Client: The target is a STAS domain-containing protein, with this sequence: MALEIKEQHGIFEILGTVTSQNLGALSIYFQTVLEKEESIVVNIEGVVKMDSSSALFFEKLYKEAAASHKVVTIVGKQNADIAKIMRMTKTDYILSPDRA

The starting binder is: EKLEEALKELEKLKKKLIANAKDKDKIREISDELEKVVDEYPDELADTGYIKFTGESDPFMEAIYKVLLETLKVMIRETKERIKEAKANGN

Backbone model:
């Protein structure tokens, strides 16, 4: 399943499979978005498959936004497969404790 | 050869994108054209870095150009590597 990004009103739904081949473009996209927005929601509940490098990418996005006094809220705690990968990479702390 | 056909289409779209970098309507058209190329060559272009965008947000048009350009660069590189591997395997 191809990777898809759906955007509406600062909420970015990521759907499908995230691979290392996608990460450069995703980085450019969200960095450009964050030049213009101070707070966004990235919903990864719809991600069917990701690997360790993808989990580290979301951590980097979260931390770099915070360093620039911006907020990236990452929603994905209800997706058990994603939560497992993020626990294994110790990146699960970035997942919002609330349901989006 | 389907891999080489897909590569030609990707390179054509990259050239068109660079030539139309500030034309919002052309960038959207090129994005739609890329989706059609991916649909025509699904096995050849699987996991080469394609990203589908679904959304109406106009403030992100600069982001869409940059992402589309990077996506095309990655897809072209991966497709060239696949062609090289196919030739090494007995073509």
């Amino acid at each position: 399943m191809a990777l898809e990004i759906k955007e509406q009103h600062g909420i970015f739904e990521i759907l499908g499979t995230v691979t290392s081949q996608n990460l450069g473009a995703l980085s450019i996209y969200f960095q450009t978005v964050l030049e213009k927005e101070e707070s966004i929601v990235v919903n990864i509940e719809g991600v069917v498959k990701m690997d360790s490098s993808s989990a580290l990418f979301f951590e980097k996005l979260y931390k770099e936004a915070a360093a620039s006094h911006k907020v990236v809220t990452i929603v994905g705690k209800q997706n058990a497969d994603i939560a497992k990968i993020m626990r294994m990479t110790k990146t699960d702390y970035i997942l919002s404790p609330d349901r989006a | 050869e389907k891999l080489e056909e897909a590569l030609k289409e990707l390179e054509k779209l990259k050239k068109k994108l660079i030539a139309n970098a500030k034309d919002k309507d052309k960038i959207r058209e090129i994005s739609d054209e890329l989706e059609k190329v991916v649909d025509e060559y699904p096995d050849e272009l699987a996991d080469t870095g394609y990203i589908k965008f679904t959304g109406e947000s106009d403030p992100f048009m600069e982001a869409i150009y940059k992402v589309l350009l990077e996506t095309l660069k990655v897809m072209i590189r991966e497709t060239k590597e696949r062609i090289k591997e196919a030739k090494a395997n007995g073509n």

Consultant: All structures and binding effects here are computed predictions, untested by experiment.

Client: What does Gly55Ser do to the binder?

Consultant: It leaves predicted binding about the same. This loop glycine only grazes target Glu7, whereas serine hydrogen-bonds to it. Binder Thr54 loses its hydrogen bond to target Glu4, which may offset the gain. The starting design remains the current lead.

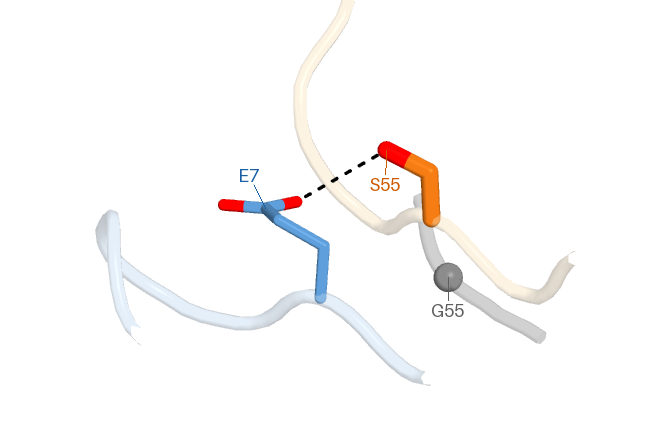
Gly55Ser beside target Glu7, with the old side chain gray, the new one orange and target residues blue. These views use one predicted model apiece and draw its polar contacts as dashes; a bond that most other predictions lack is treated as absent in the text.

Client: What about Glu56Ile + Val67Ala?

Consultant: That mutant is a far better predicted binder and becomes the current lead, so both edits carry forward. Loop position 56 brushes target Glu7 before and after, but isoleucine may relieve repulsion between the acids. In the binder's third helix, Ala67 keeps valine's contact with target Tyr29 and gives up Ile28, perhaps letting the helix settle more comfortably. Neither edit can be credited alone.

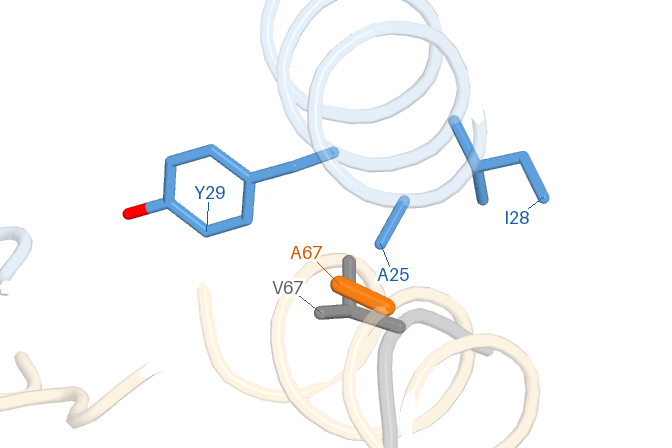
Val67Ala with target Ala25, Ile28 and Tyr29.

Client: How does Phe60Lys compare?

Consultant: Predicted binding is essentially unchanged, so it isn't kept. The loop phenylalanine lies against target Glu7, Phe12, Val33 and Glu37. Lysine loses Phe12 but forms salt bridges with both glutamates, plausibly an even trade.

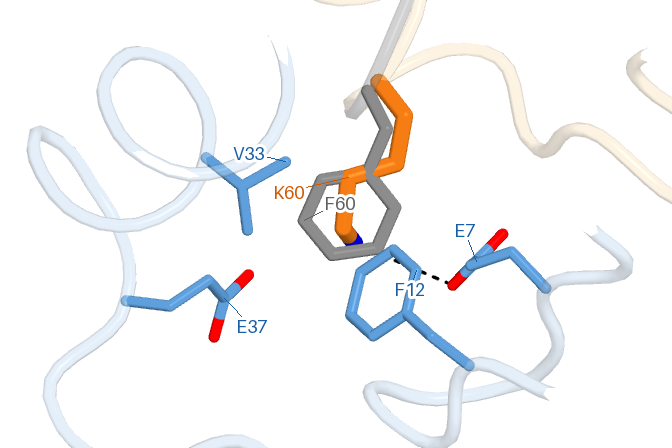
Phe60Lys with target Glu7, Phe12, Val33 and Glu37.

Client: And Phe53Asp + Ala67Thr?

Consultant: The pair is predicted to impair binding and is dropped. Phe53, on the binder's strand, rests against target Ile5 and Tyr29, which aspartate hardly reaches. Thr67 keeps target Tyr29 and adds Ala25. Placing a charge by a hydrophobic patch probably costs something, though the branched threonine could also contribute.

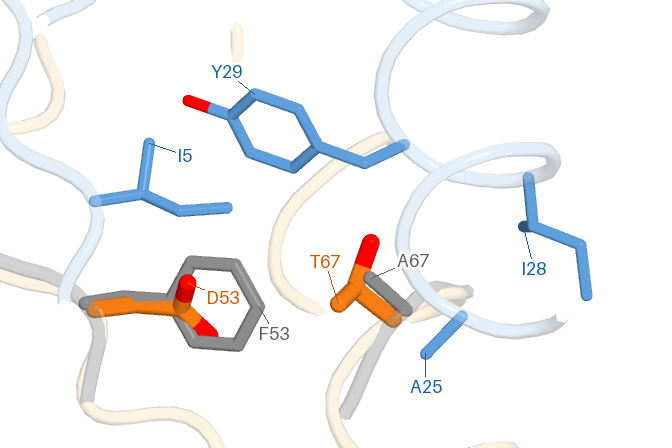
Phe53Asp + Ala67Thr with target Ile5, Ala25, Ile28 and Tyr29.

Client: What happens with Phe60His?

Consultant: It is predicted to bind about as well as the current lead, which stays. Histidine hydrogen-bonds to target Glu7 and Glu37 and still meets Val33. Those polar contacts may make up for losing target Phe12.

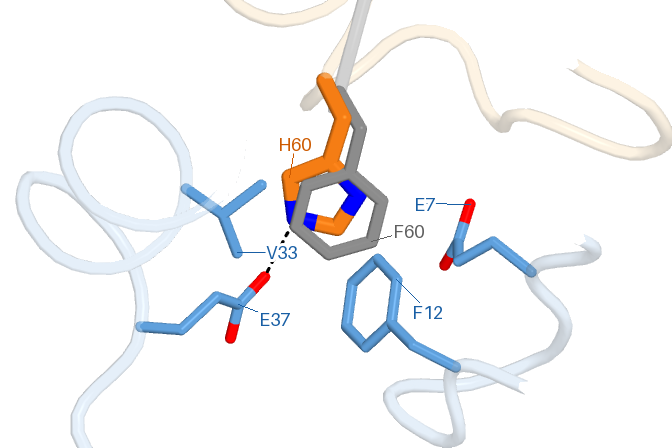
Phe60His among target Glu7, Phe12, Val33 and Glu37.

Client: How about Tyr50Leu + Glu62Tyr?

Consultant: This is a poorer predicted binder, so neither edit stays. At loop position 50, contact with target Ala2 and a backbone hydrogen bond to Asn22 give way to a backbone bond with Leu3. In the third helix, Tyr62 still touches target Thr32 but lacks glutamate's salt bridge to Lys36. That loss may matter, although the edits' effects can't be separated.

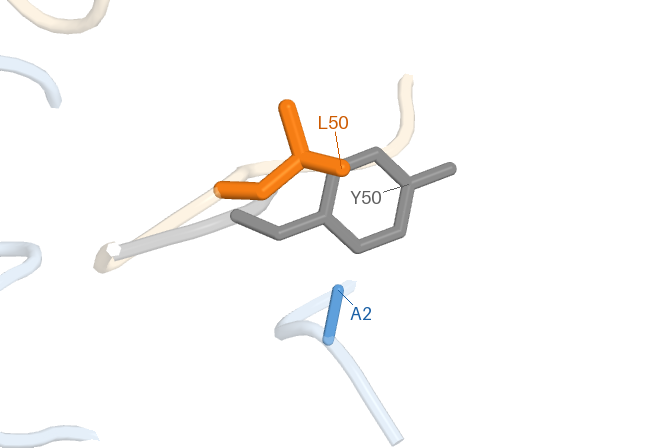
Tyr50Leu beside target Ala2.

Client: What does Ile51Thr do?

Consultant: Predicted binding holds steady, and isoleucine is retained. From its loop, Ile51 contacts target Leu3, Ile5, Asn22 and Leu26. Threonine, smaller but similarly branched, keeps Leu3 and hydrogen-bonds to Asn22, which may compensate for the reduced hydrophobic contact.

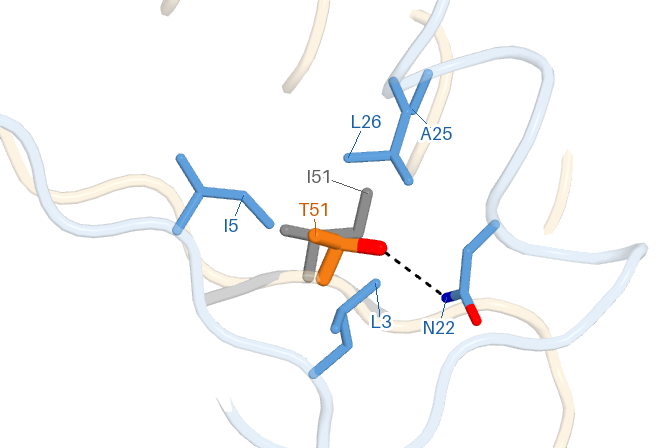
Ile51Thr with target Leu3, Ile5, Asn22, Ala25 and Leu26.

Client: And Tyr50Gly + Glu70Leu?

Consultant: The mutant is a comparable predicted binder and isn't adopted. Gly50 loses tyrosine's contacts, only skimming target Met1, Leu3 and Asn22, while other binder residues pick up Met1. In the third helix, position 70 shifts from target Ala25 and Ile28 to Gly24 and Ala25. Neither original side chain appears essential.

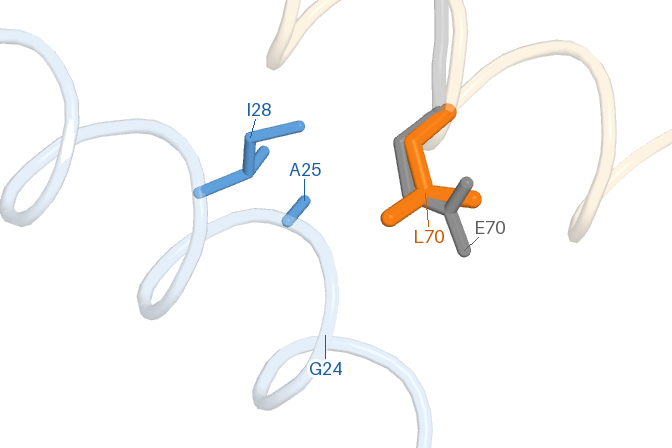
Glu70Leu with target Gly24, Ala25 and Ile28.

Client: What about Phe60Glu?

Consultant: There is no real change in predicted binding, and Phe60 stays. Glutamate keeps contact with target Glu7 and Val33, loses Phe12, and brings its negative charge near Glu7 and Glu37. The contacts don't explain why that is tolerated.

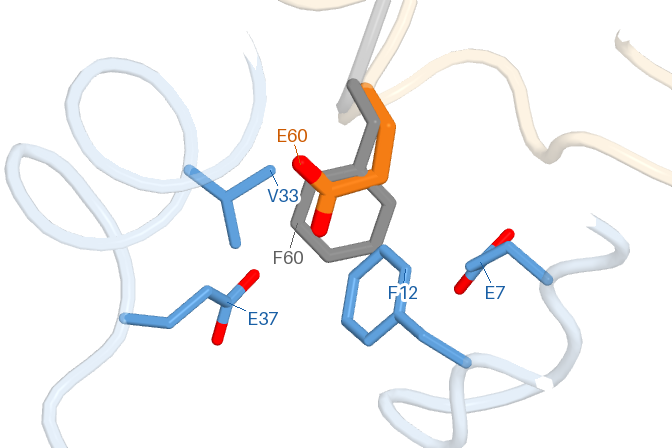
Phe60Glu near target Glu7, Phe12, Val33 and Glu37.

Client: How does Ala67Tyr fare?

Consultant: It is predicted to bind far more weakly and is discarded. Both side chains meet target Tyr29, but binder Thr54 no longer rests against target Lys6, nor binder Glu78 against target Gln21. I infer that a large ring fits badly between the helices and disturbs the wider interface.

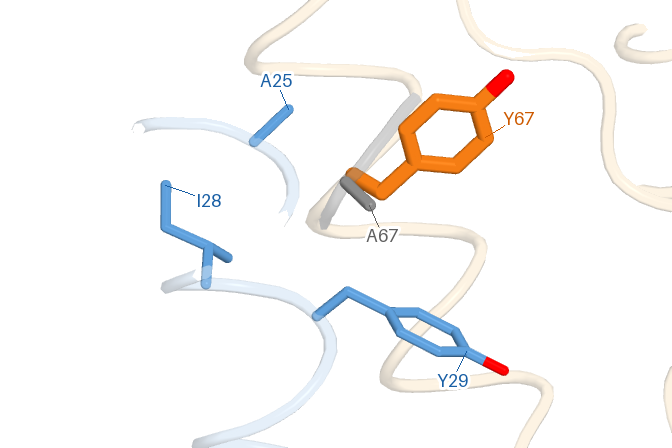
Ala67Tyr facing target Ala25, Ile28 and Tyr29.

Client: And Ile51Phe?

Consultant: This mutant is predicted to bind worse, so the current lead stands. Phenylalanine retains target Leu3, Ile5, Asn22 and Leu26 and adds Ala25. The contacts alone don't account for the decline, but a rigid ring may suit this space less well than a compact branched chain.

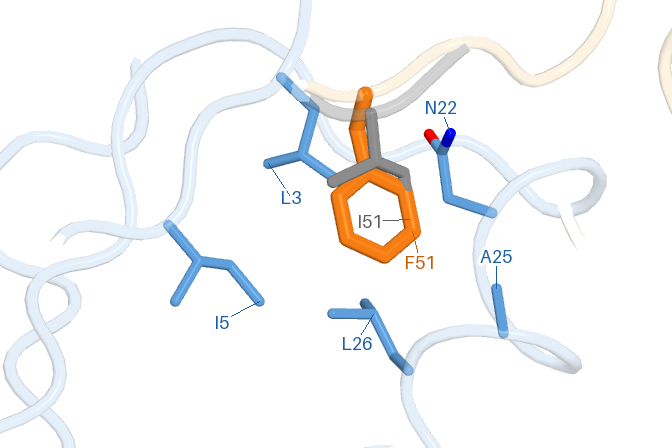
Ile51Phe among target Leu3, Ile5, Asn22, Ala25 and Leu26.

Client: What comes of Lys52Val + Phe53Leu?

Consultant: Together they are predicted to impair binding, and both are set aside. Val52 preserves the strand's backbone hydrogen bonds to target Leu3 and Ile5 and its contact with Glu4. Leu53 still reaches target Ile5 and Tyr29. Nearby, however, binder Ile51 loses target Leu26, and binder Thr54 loses its hydrogen bond to target Glu4 and its contact with Lys6. Either edit might be shifting the strand.

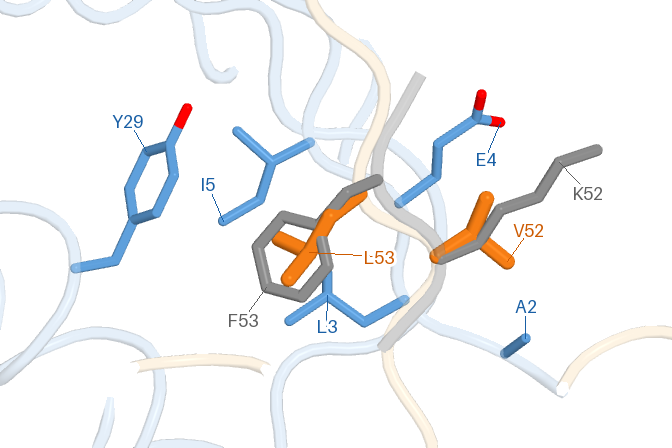
Lys52Val + Phe53Leu with target Ala2, Leu3, Glu4, Ile5 and Tyr29.

Client: How about Gly49Asn + Glu62Lys?

Consultant: That makes a poorer predicted binder, which isn't kept. In the loop, Asn49 retains the backbone hydrogen bond to target Asn22 and adds contact with Gln21. Lys62 stays against target Thr32 but swaps the salt bridge with Lys36 for one with Glu35. Both mutants that replace Glu62 decline, suggesting that its bridge is useful, though each carries another edit.

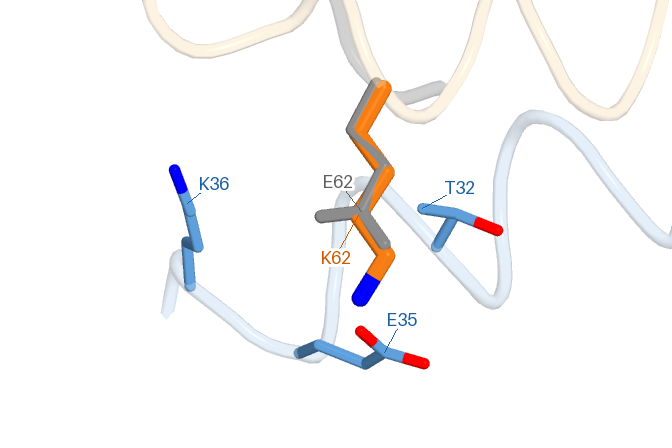
Glu62Lys with target Thr32, Glu35 and Lys36.

Client: What does Ile64Val do?

Consultant: It is predicted to bind more tightly and becomes the current lead, with Val64 joining Ile56 and Ala67. In the third helix, isoleucine sits against target Tyr29, while the shorter valine scarcely reaches it. Binder Ile56 gains contact with target Ile5 and Lys6, and binder Phe60 with target Gly10, although a backbone bond between binder Thr54 and target Glu7 disappears. Less bulk near Tyr29 may let the binder's loop settle closer.

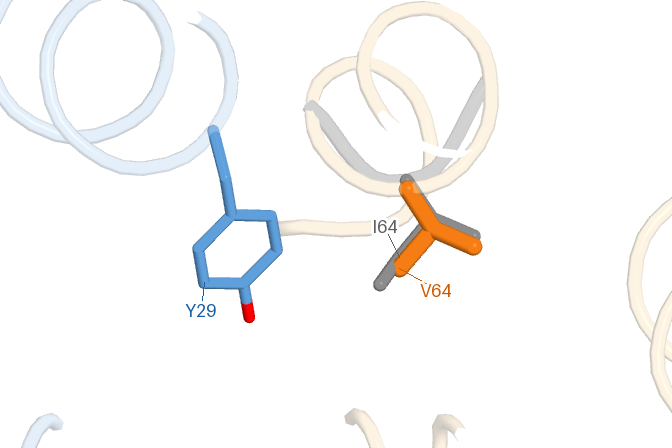
Ile64Val beside target Tyr29.

Client: And Ile51His?

Consultant: It is a far poorer predicted binder than the current lead, so Ile51 stays. Histidine keeps target Leu3 and Ile5 but loses Leu26, and binder Glu78 loses its hydrogen bond to target Gln21. Since threonine is tolerated, polarity alone is an unlikely cause. A ring that is both bulky and polar probably suits this hydrophobic site especially badly.

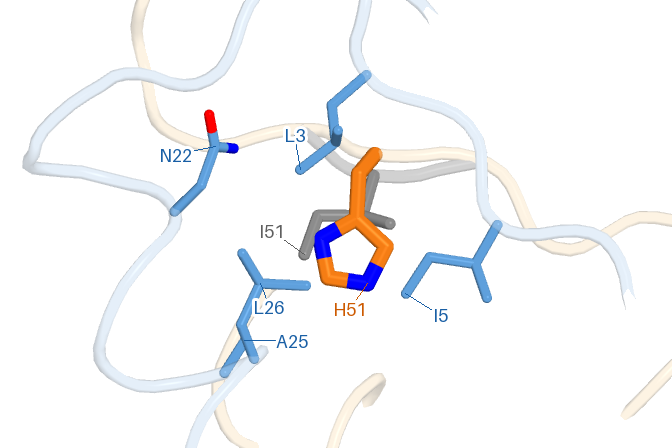
Ile51His with target Leu3, Ile5, Asn22, Ala25 and Leu26.

Client: What about Tyr50Phe + Glu78Val?

Consultant: Predicted binding is much the same, and neither carries forward. Phe50 keeps the contact with target Ala2 and the backbone bond to Asn22, so tyrosine's hydroxyl seems dispensable. In the third helix, Val78 gives up glutamate's hydrogen bond to target Gln21 and only brushes that residue.

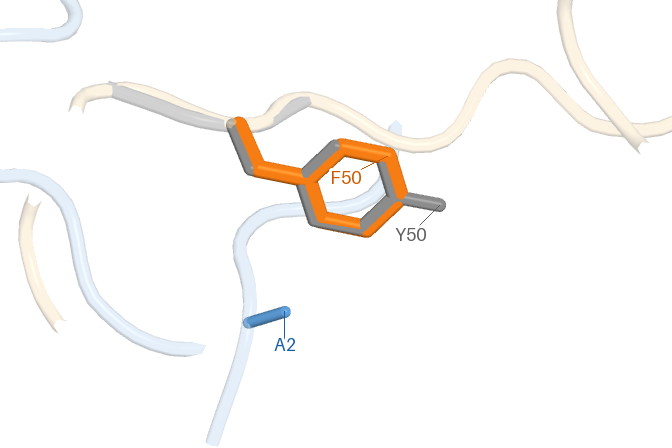
Tyr50Phe next to target Ala2.

Client: How does Glu78Ile compare?

Consultant: It is predicted to bind about equally well, leaving the current lead in place. Isoleucine lies against target Gln21 without glutamate's hydrogen bond, which suggests that the bond contributes little.

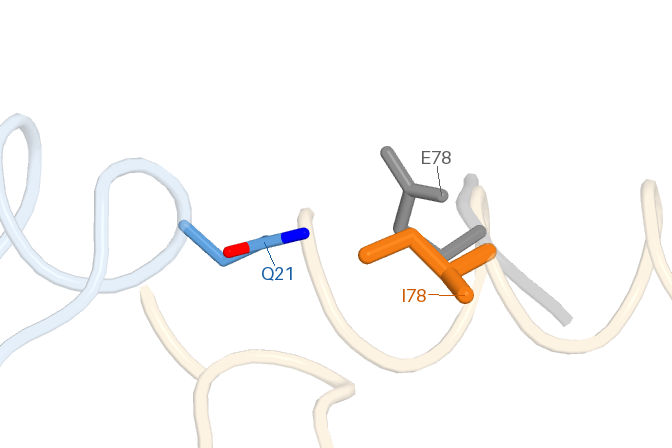
Glu78Ile beside target Gln21.

Client: And Thr48Ile + Glu70His?

Consultant: The pair has little effect on predicted binding and isn't retained. Loop position 48 only grazes target Gln21 with either side chain. His70 keeps target Ala25 and Ile28 and adds Gly24, while binder Ile51 loses target Leu26. Small gains and losses may cancel.

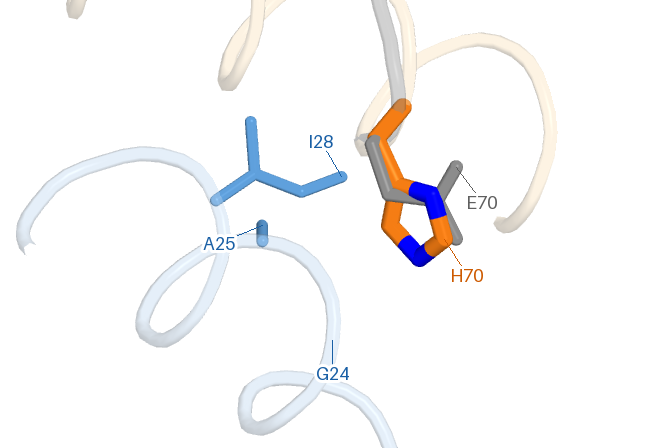
Glu70His with target Gly24, Ala25 and Ile28.

Client: What does Glu78Val do by itself?

Consultant: It gives a similar predicted binder, so Glu78 stays. Valine loses the hydrogen bond and most of the contact with target Gln21, again implying that little depends on them.

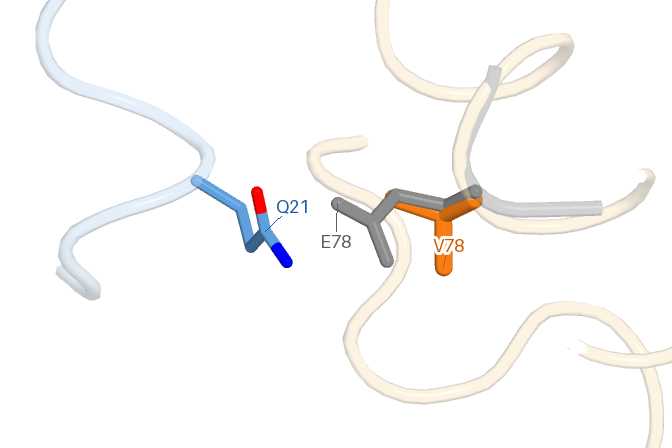
Glu78Val near target Gln21.

Client: Which design comes out best overall?

Consultant: The one carrying Glu56Ile + Ile64Val + Val67Ala, which is predicted to bind far better than the start and has a confidently modeled interface. Its sequence is: EKLEEALKELEKLKKKLIANAKDKDKIREISDELEKVVDEYPDELADTGYIKFTGISDPFMEAVYKALLETLKVMIRETKERIKEAKANGN

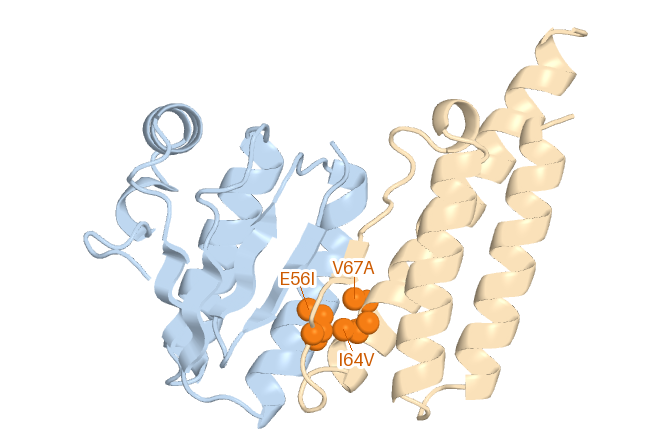
The final complex, with the target pale blue, the binder pale orange and side chains that differ from the start as orange spheres.

Client: So what does this target want from a binder?

Consultant: The predictions favor a binder strand, positions 52 to 54, whose backbone pairs with target Leu3 and Ile5, alongside a helix covering target Tyr29. Facing that tyrosine, they favor modest side chains: valine over isoleucine at binder position 64, and alanine far over tyrosine at 67. Isoleucine at binder position 56 belongs to the favored combination, though its own share is unknown.

At binder position 51, they favor a compact branched residue, isoleucine or threonine, and argue against rings. They also support keeping binder Phe53 against target Ile5 and Tyr29, and binder Glu62 paired with target Lys36, although that evidence comes from combined edits.

Binder position 60 accepts aromatic or charged side chains, and 55, 70 and 78 tolerate the replacements tried. Extra contacts alone don't reliably improve predicted binding, and the clearest things to avoid are a large ring at binder position 67 and a polar ring at 51.